Biochemist: The target is a non-specific serine/threonine protein kinase from Pentapetalae, with this sequence: MVLSEYMPNGNLGAALHGKQAAKMHVDWLSRYNIALGVAHGLAYLHHDFHPPVIHRDVKSSNILLDSDFEARIADFGLARMMLHKNETVSMVAGSYGYIAPEYGYTLKVDEKSDIYSYGVVLLELLTGKMPLDSSFSESIDIVRWVRRKVNNKASEETLDHDVAGQCKH

The starting design is a 65-residue minibinder: EEELTEEERRRRRERYKRQFELLVELLKKLHEDITSGSENISESVTEFLNNLFDMMDDAYYDFSQ

Co-folded model of the target and the binder:
């Protein structure tokens, strides 16, 4: 009998900026370990598979957390093997806020799309904010919002309160 | 339809691996600065974000060409 694994801490999106975020208070060490786990998981898909497997829908709701808050990547519904140069698929790949704007038009299968999406996840981990958070009225998305903070010499304001509190000690 | 050669597949795997290794290095540096209680946290966060954006822009630029 094969038992299904239970992921009792749900997904990263809910833990960081959903209803559960106020109760869970995910600390920096957990966020750091989650970031490492996702990076290693993506590298495994693309290093150890022949041909490489591109996930194409990296986002916080596809990152599941076990009882130790260790991350596992889920939902391979959009994953593709990279078999051909300049491969283009006919449907939208990825999720808004996690893909570069131009990817939505061409849908090319490329390892760099996972790099961009992972970057957005890292910003979620630092800020505790959704990629298209309503507080970003002038900045549109998390990437532009954070860039503006950096450009205005206010980078420390990007840190989630649960992370910033740990920095003072 | 053009099929990737075995050598091209190997080069892409190694490039992708190196990119994620760099991201891990950036994360480790930020982690060290946060956990050490550095008074330079604003600079550490700025350095991390600038490097992250450089990598994300590299992905964005190459895709758009």
């Amino acid at each position: 009998m094969v038992l299904s694994e239970y992921m009792p801490n749900g997904n990263l999106g809910a833990a960081l900026h959903g209803k559960q975020a106020a109760k869970m208070h995910v600390d920096w060490l957990s966020r750091y370990n989650i970031a490492l786990g996702v990076a290693h998981g993506l590298a495994y898909l693309h290093h150890d598979f022949h041909p490489p497997v591109i996930h194409r829908d990296v986002k916080s709701s596809n990152i599941l957390l076990d009882s130790d808050f260790e991350a596992r990547i889920a939902d391979f519904g959009l994953a593709r093997m990279m078999l051909h140069k300049n491969e283009t698929v006919s449907m939208v790949a990825g999720s808004y806020g996690y893909i570069a704007p131009e990817y939505g038009y061409t849908l090319k299968v490329d390892e760099k799309s996972d790099i961009y999406s992972y970057g957005v996840v890292l910003l979620e981990l630092l800020t505790g904010k959704m990629p298209l958070d309503s507080s970003f009225s002038e900045s549109i998305d998390i990437v532009r919002w954070v860039r503006r903070k950096v450009n205005n010499k206010a980078s420390e304001e990007t840190l989630d309160h649960d992370v910033a509190g740990q920095c003072k000690h | 339809e053009e099929e990737l050669t075995e050598e091209e597949r190997r080069r892409r795997r190694e490039r992708y691996k190196r990119q994620f290794e760099l991201l891990v290095e950036l994360l480790k540096k930020l982690h060290e600065d946060i956990t050490s209680g550095s008074e330079n946290i604003s600079e550490s966060v700025t350095e991390f974000l600038n490097n992250l954006f450089d990598m994300m822009d590299d992905a964005y630029y190459d895709f758009s060409q």

Where do they meet?

Structural biologist: Two binder helices lie across a largely helical target surface. The first runs from target Pro52 and His47 to Tyr32 and Trp28. The second covers target Leu122, Leu126, Val146 and Val150, then reaches Glu102 and Lys112. Every structure and outcome here is computed from models of the pair, with nothing measured. Each variant makes swaps in the baseline, the best binder so far.

Biochemist: What happens with Tyr16→Phe, Ala59→Gln and Phe63→Leu?

Structural biologist: The predicted effect is neutral, so the baseline stays. Phe16 keeps the ring against target Glu111 and Ile115 and adds His46. Gln59 loses a backbone hydrogen bond to target Tyr103 but reaches Ile115, while Leu63 leaves Glu102 and Tyr103. Gains and losses may cancel.

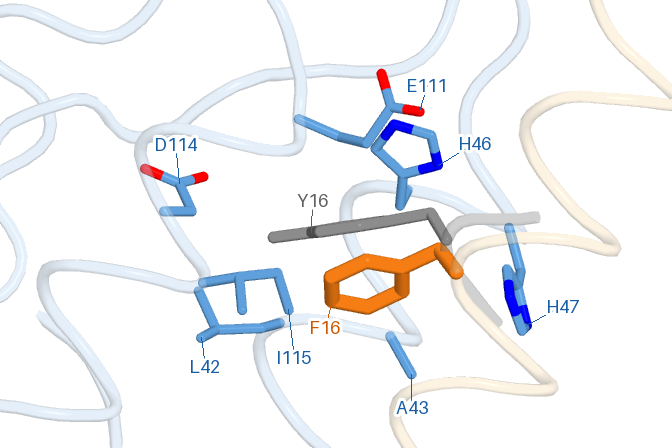
Tyr16→Phe, with the old side chain gray, the new one orange and target residues, including His46, Glu111 and Ile115, blue. These views use one predicted model apiece and draw its polar contacts as dashes; the description keeps to bonds found in a majority of the models.

Biochemist: And Phe20→Ile, Leu23→Gly and Leu52→Arg?

Structural biologist: Together they are neutral in the prediction, and none is kept. The smaller residues at 20 and 23 lose their hold around target Tyr118. Arg52 gives up target Leu123 but lies along Tyr118, Gly119 and Leu122, where its hydrocarbon stem may compensate.

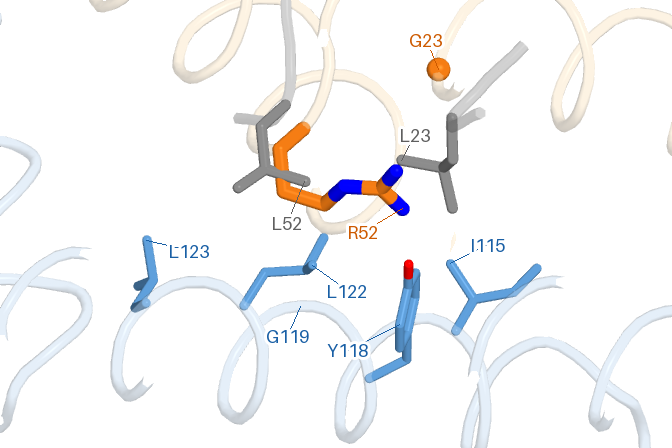
Leu52→Arg and Leu23→Gly beside target Tyr118, Gly119 and Leu122.

Biochemist: What about Glu1→Thr, Ser42→Tyr and Ala59→Asp?

Structural biologist: The predicted effect is negligible, leaving the baseline unchanged. Tyr42 trades serine's hydrogen bond to target Glu156 for a backbone one with Ser155, and meets Lys153. Asp59 loses the bond to target Tyr103 and only grazes Lys112. Position 1 has no lasting contact either way.

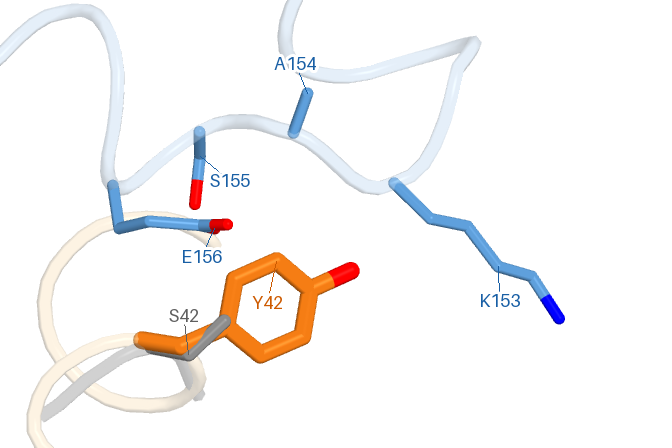
Ser42→Tyr near target Lys153, Ser155 and Glu156.

Biochemist: How does Phe63→Arg fare?

Structural biologist: It comes out neutral in the model and is set aside. Phenylalanine rests against target Glu102 and Tyr103. Arginine keeps only Tyr103, forming no salt bridge with the glutamate despite their opposite charges.

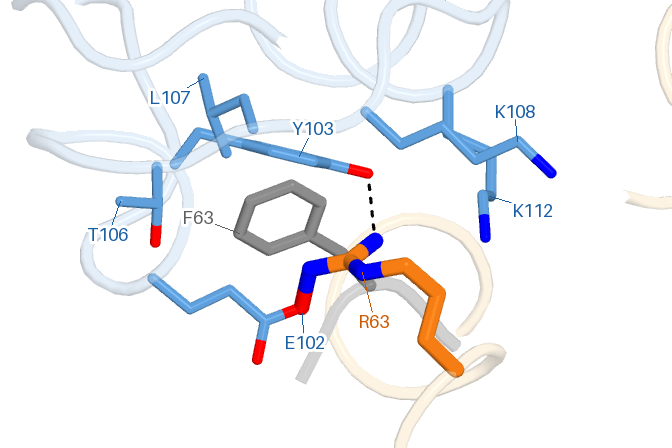
Phe63→Arg with target Glu102, Tyr103 and Lys112.

Biochemist: Suppose the swaps are Lys17→Ser, Leu30→Met and Phe63→Glu.

Structural biologist: The predicted effect is neutral, and the baseline holds. Ser17 hydrogen-bonds to target His47, which lysine leans against, and Met30 fits more closely against target Trp28 and Leu126. Glu63 loses the ring's contacts, perhaps offsetting those gains.

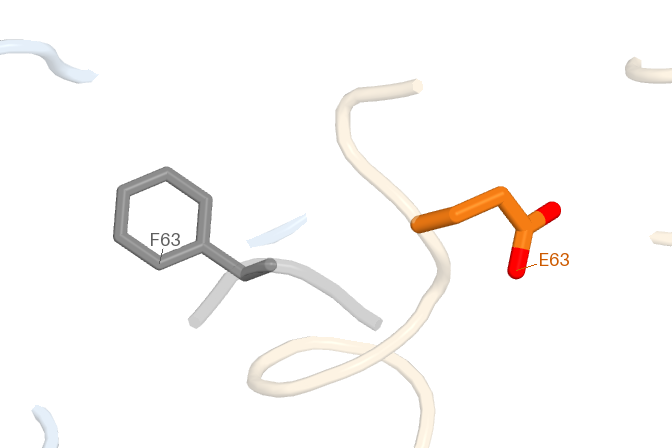
Phe63→Glu, with the old binder overlaid on the new pose and no target residue close enough to draw.

Biochemist: What do Glu1→Arg, Glu3→Gln and Leu4→Gln do?

Structural biologist: They have no appreciable predicted effect and are dropped. Glu3 and Leu4 merely brush target His84 and Lys85, and none of the replacements makes a stable contact. This loop seems to contribute little.

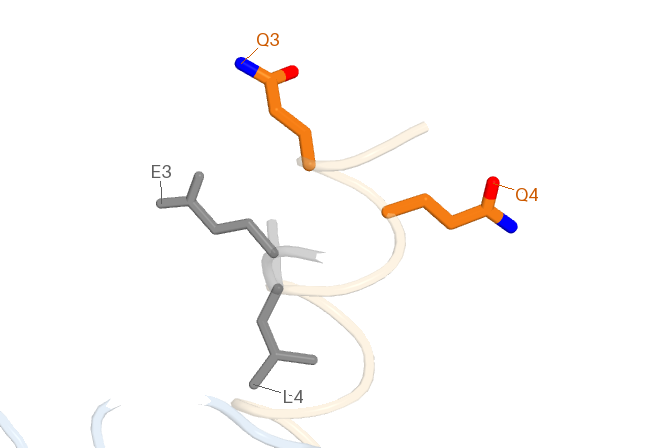
Leu4→Gln and Glu3→Gln, with the old binder overlaid on the new pose and no target residue within drawing range.

Biochemist: And Leu23→Gln, Val45→Tyr and His31→Met?

Structural biologist: The net predicted effect is neutral, so this variant is not adopted. Tyr45 keeps valine's contacts with target Ser155 and Leu159, adds Leu126 and Glu156, and hydrogen-bonds to Thr158. However, Met31 loses the hydrogen bond to target Trp28 and the contact with Tyr32, and Gln23 largely withdraws from Tyr118 and Leu122. One helix may lose what the other gains.

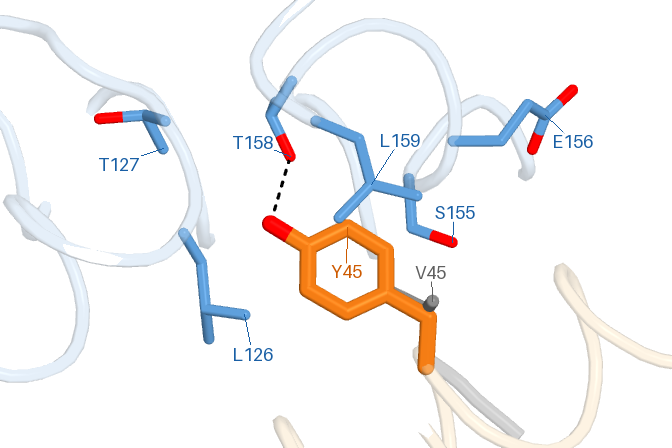
Val45→Tyr among target Leu126, Ser155, Thr158 and Leu159.

Biochemist: What comes of Leu27→Arg?

Structural biologist: The predicted effect is strongly negative, so leucine stays. It nestles among target Tyr32, Ala35 and Leu36, whereas arginine retains only Tyr32. Binder Phe20 also loses target Leu42 and Ile115. A long, charged side chain probably suits this nonpolar patch poorly and disturbs how the helix sits.

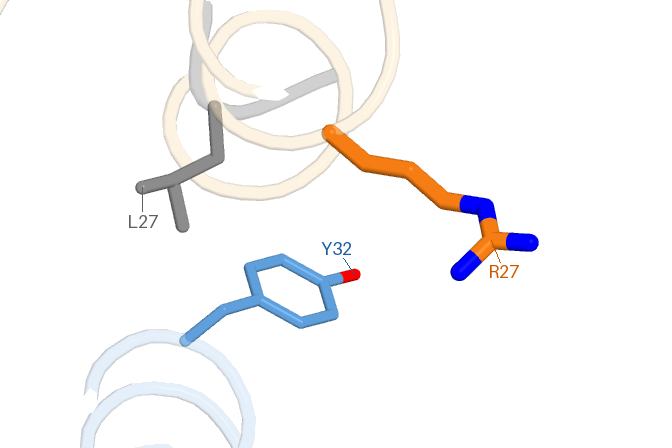
Leu27→Arg beside target Tyr32, with the old binder overlaid on the new pose.

Biochemist: How about Ile34→Leu, Ile41→Gln and Ala59→Leu?

Structural biologist: The prediction is neutral, and nothing carries forward. Leu34 meets target Trp28 and Cys167 as isoleucine does, while Gln41 moves from target Cys167 to Leu159. Leu59 adds target Ile115 and Tyr116 but forfeits the backbone bond to Tyr103.

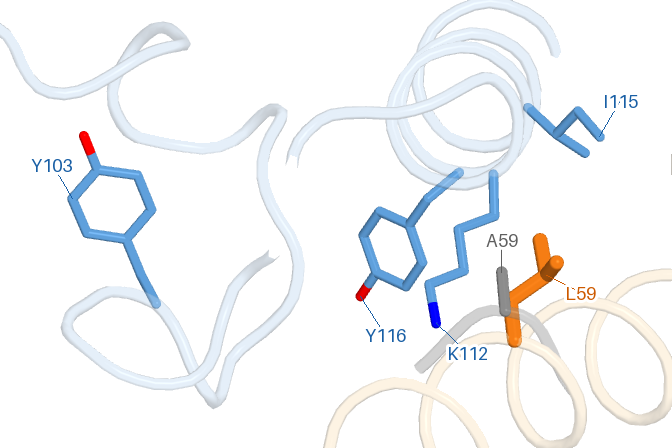
Ala59→Leu with target Tyr103, Lys112, Ile115 and Tyr116.

Biochemist: And Arg9→Lys?

Structural biologist: Its predicted effect is negligible, so arginine remains. The swap preserves the charge and removes only a glancing contact with target Leu83.

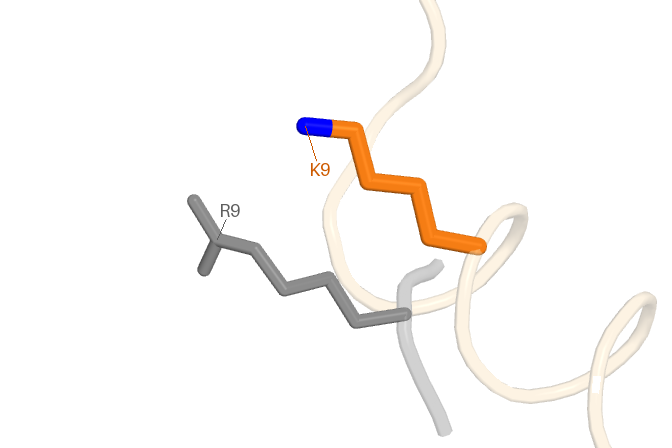
Arg9→Lys, with the old binder overlaid on the new pose and no target residue near enough to show.

Biochemist: What does Val45→Tyr do alone?

Structural biologist: The predicted effect is positive, and this becomes the baseline. Where valine reaches target Ser155 and Leu159, tyrosine also spans Leu126 and Glu156 and hydrogen-bonds to Thr158. A large ring with a polar tip appears to suit this mixed surface, even though binder Phe20 and Leu23 shed some contacts. That suggests Leu23→Gln, His31→Met or both mask its benefit in the earlier combination.

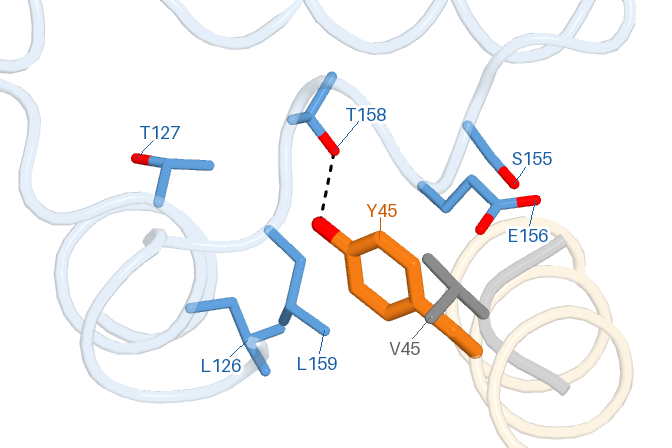
Val45→Tyr beside target Leu126, Glu156, Thr158 and Leu159.

Biochemist: From there, what about Phe20→Met, Tyr60→Glu and Phe63→Met?

Structural biologist: This variant has a positive predicted effect, and all three swaps join Tyr45 in the baseline. Met20 keeps target Ala39 and Tyr118. Met63 shifts from target Glu102 and Thr106 to Tyr103, Lys112 and Ser113. Glu60 meets target Ala100 and Tyr116, although it replaces a hydrogen bond to Glu102 with a close approach of like charges. Binder Gln65 gains a backbone hydrogen bond to target Lys108. Flexible side chains may let this end settle better, but no single swap can take the credit.

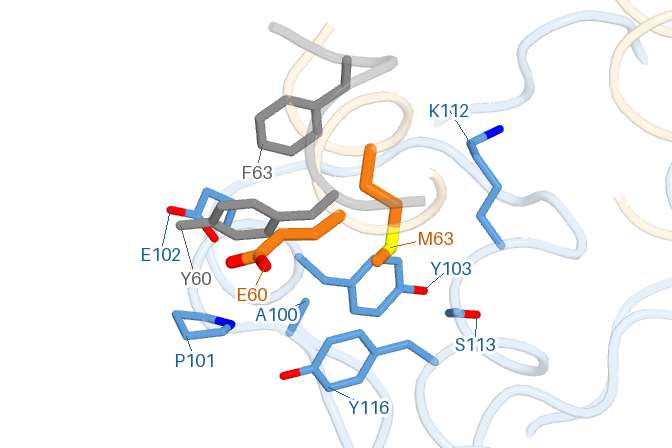
Phe63→Met and Tyr60→Glu near target Ala100, Glu102, Tyr103, Lys112 and Tyr116.

Biochemist: What happens with Leu27→Ala, Thr35→Pro and Glu60→Pro?

Structural biologist: A large negative effect is predicted, and the baseline stands. Ala27 still touches target Tyr32, Pro35 loses a faint contact with Trp28, and Pro60 leaves target Ala100 and Tyr116. Proline lacks the backbone hydrogen that helices rely on, so both helices may distort, and alanine offers less nonpolar surface than leucine. These possible causes cannot be separated here.

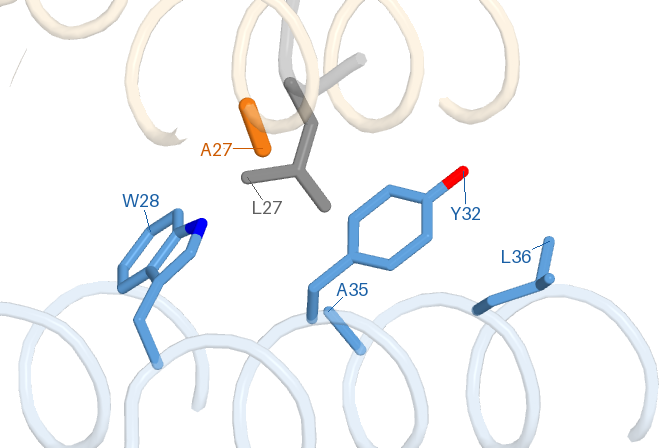
Leu27→Ala with target Trp28, Tyr32, Ala35 and Leu36.

Biochemist: And Lys28→Arg?

Structural biologist: The predicted effect is neutral, and lysine is retained. Contact with target Tyr32 thins, and binder Gln65 loses its bond to target Lys108, which suggests that bond is dispensable.

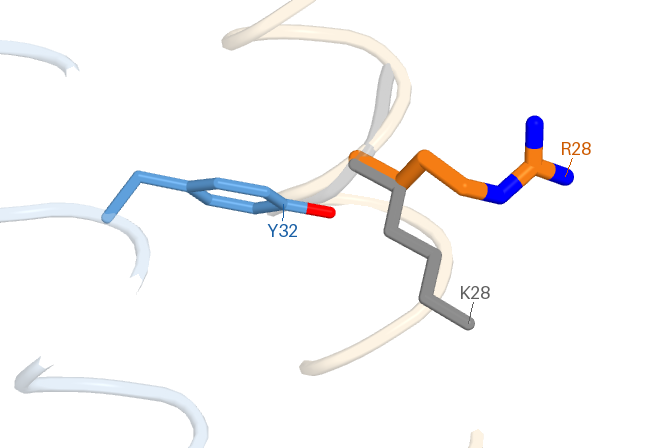
Lys28→Arg beside target Tyr32.

Biochemist: How do Arg13→Val, Leu49→Met and Ala59→Gln fare?

Structural biologist: They are predicted to be neutral overall and are not kept. Met49 holds target Val146 and Val150 and adds Leu123 and Leu126. Meanwhile Val13 retreats from target Pro52 and Glu111, and Gln59 loses Lys112 and Ile115, possibly balancing the gain.

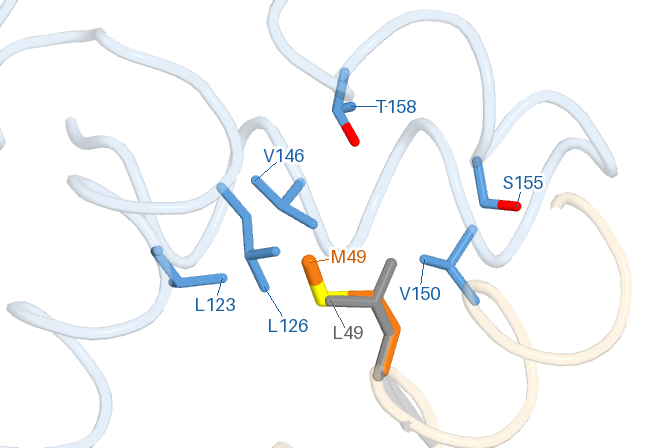
Leu49→Met among target Leu123, Leu126, Val146 and Val150.

Biochemist: What about Leu30→Met alone?

Structural biologist: The predicted effect is neutral, so leucine stays. Methionine turns light touches on target Trp28 and Leu126 into closer packing. The contacts do not explain why that brings no benefit.

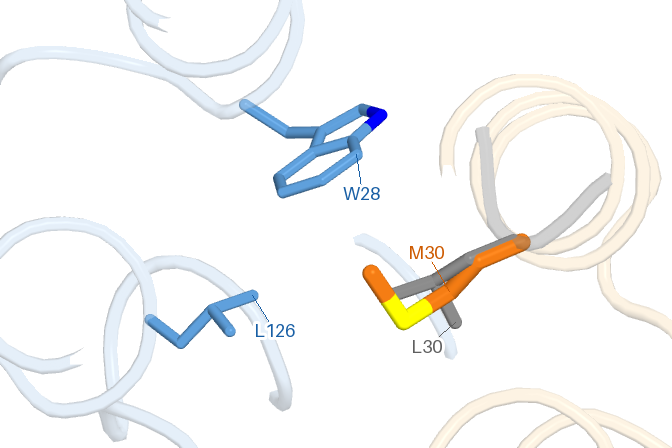
Leu30→Met near target Trp28 and Leu126.

Biochemist: Which design is best overall?

Structural biologist: The one carrying Phe20→Met, Val45→Tyr, Tyr60→Glu and Phe63→Met. Its predicted effect relative to the start is positive, and its interface is modeled with confidence. Its sequence is: EEELTEEERRRRRERYKRQMELLVELLKKLHEDITSGSENISESYTEFLNNLFDMMDDAEYDMSQ

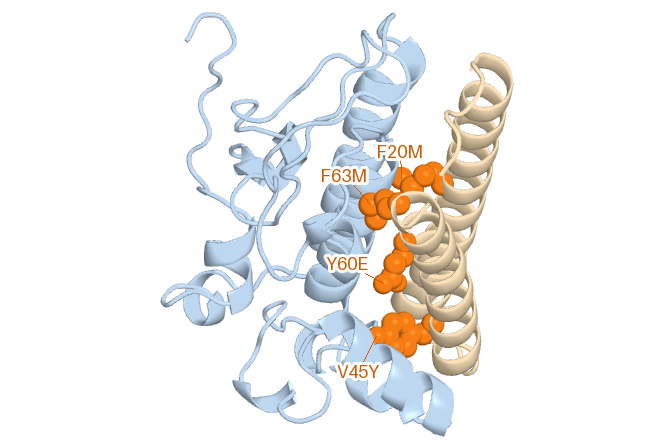
The final complex, with the target pale blue, the binder pale orange and side chains that differ from the start as orange spheres.

Biochemist: So what does this target want from a binder?

Structural biologist: The predictions favor two intact helices with a mostly nonpolar face. The clearest evidence supports leucine at binder position 27, against target Tyr32, and tyrosine at 45, covering target Leu126 and Leu159 while bonding to Thr158. Methionines at 20 and 63 with glutamate at 60 are favored as a set.

In the models, binder Phe48, Leu49, Leu52, Phe53 and Met56 cover the hydrophobic center. Binder His31 hydrogen-bonds to target Trp28, and binder Asp57 forms a salt bridge with target Arg147. None of these is swapped alone, so their importance is inferred from contacts, and position 52 accepts arginine in one combination.

The predictions argue against arginine at 27, and against combining alanine there with prolines in the helices. They show little to gain from the swaps in the binder's opening loop, or from extra packing at position 30.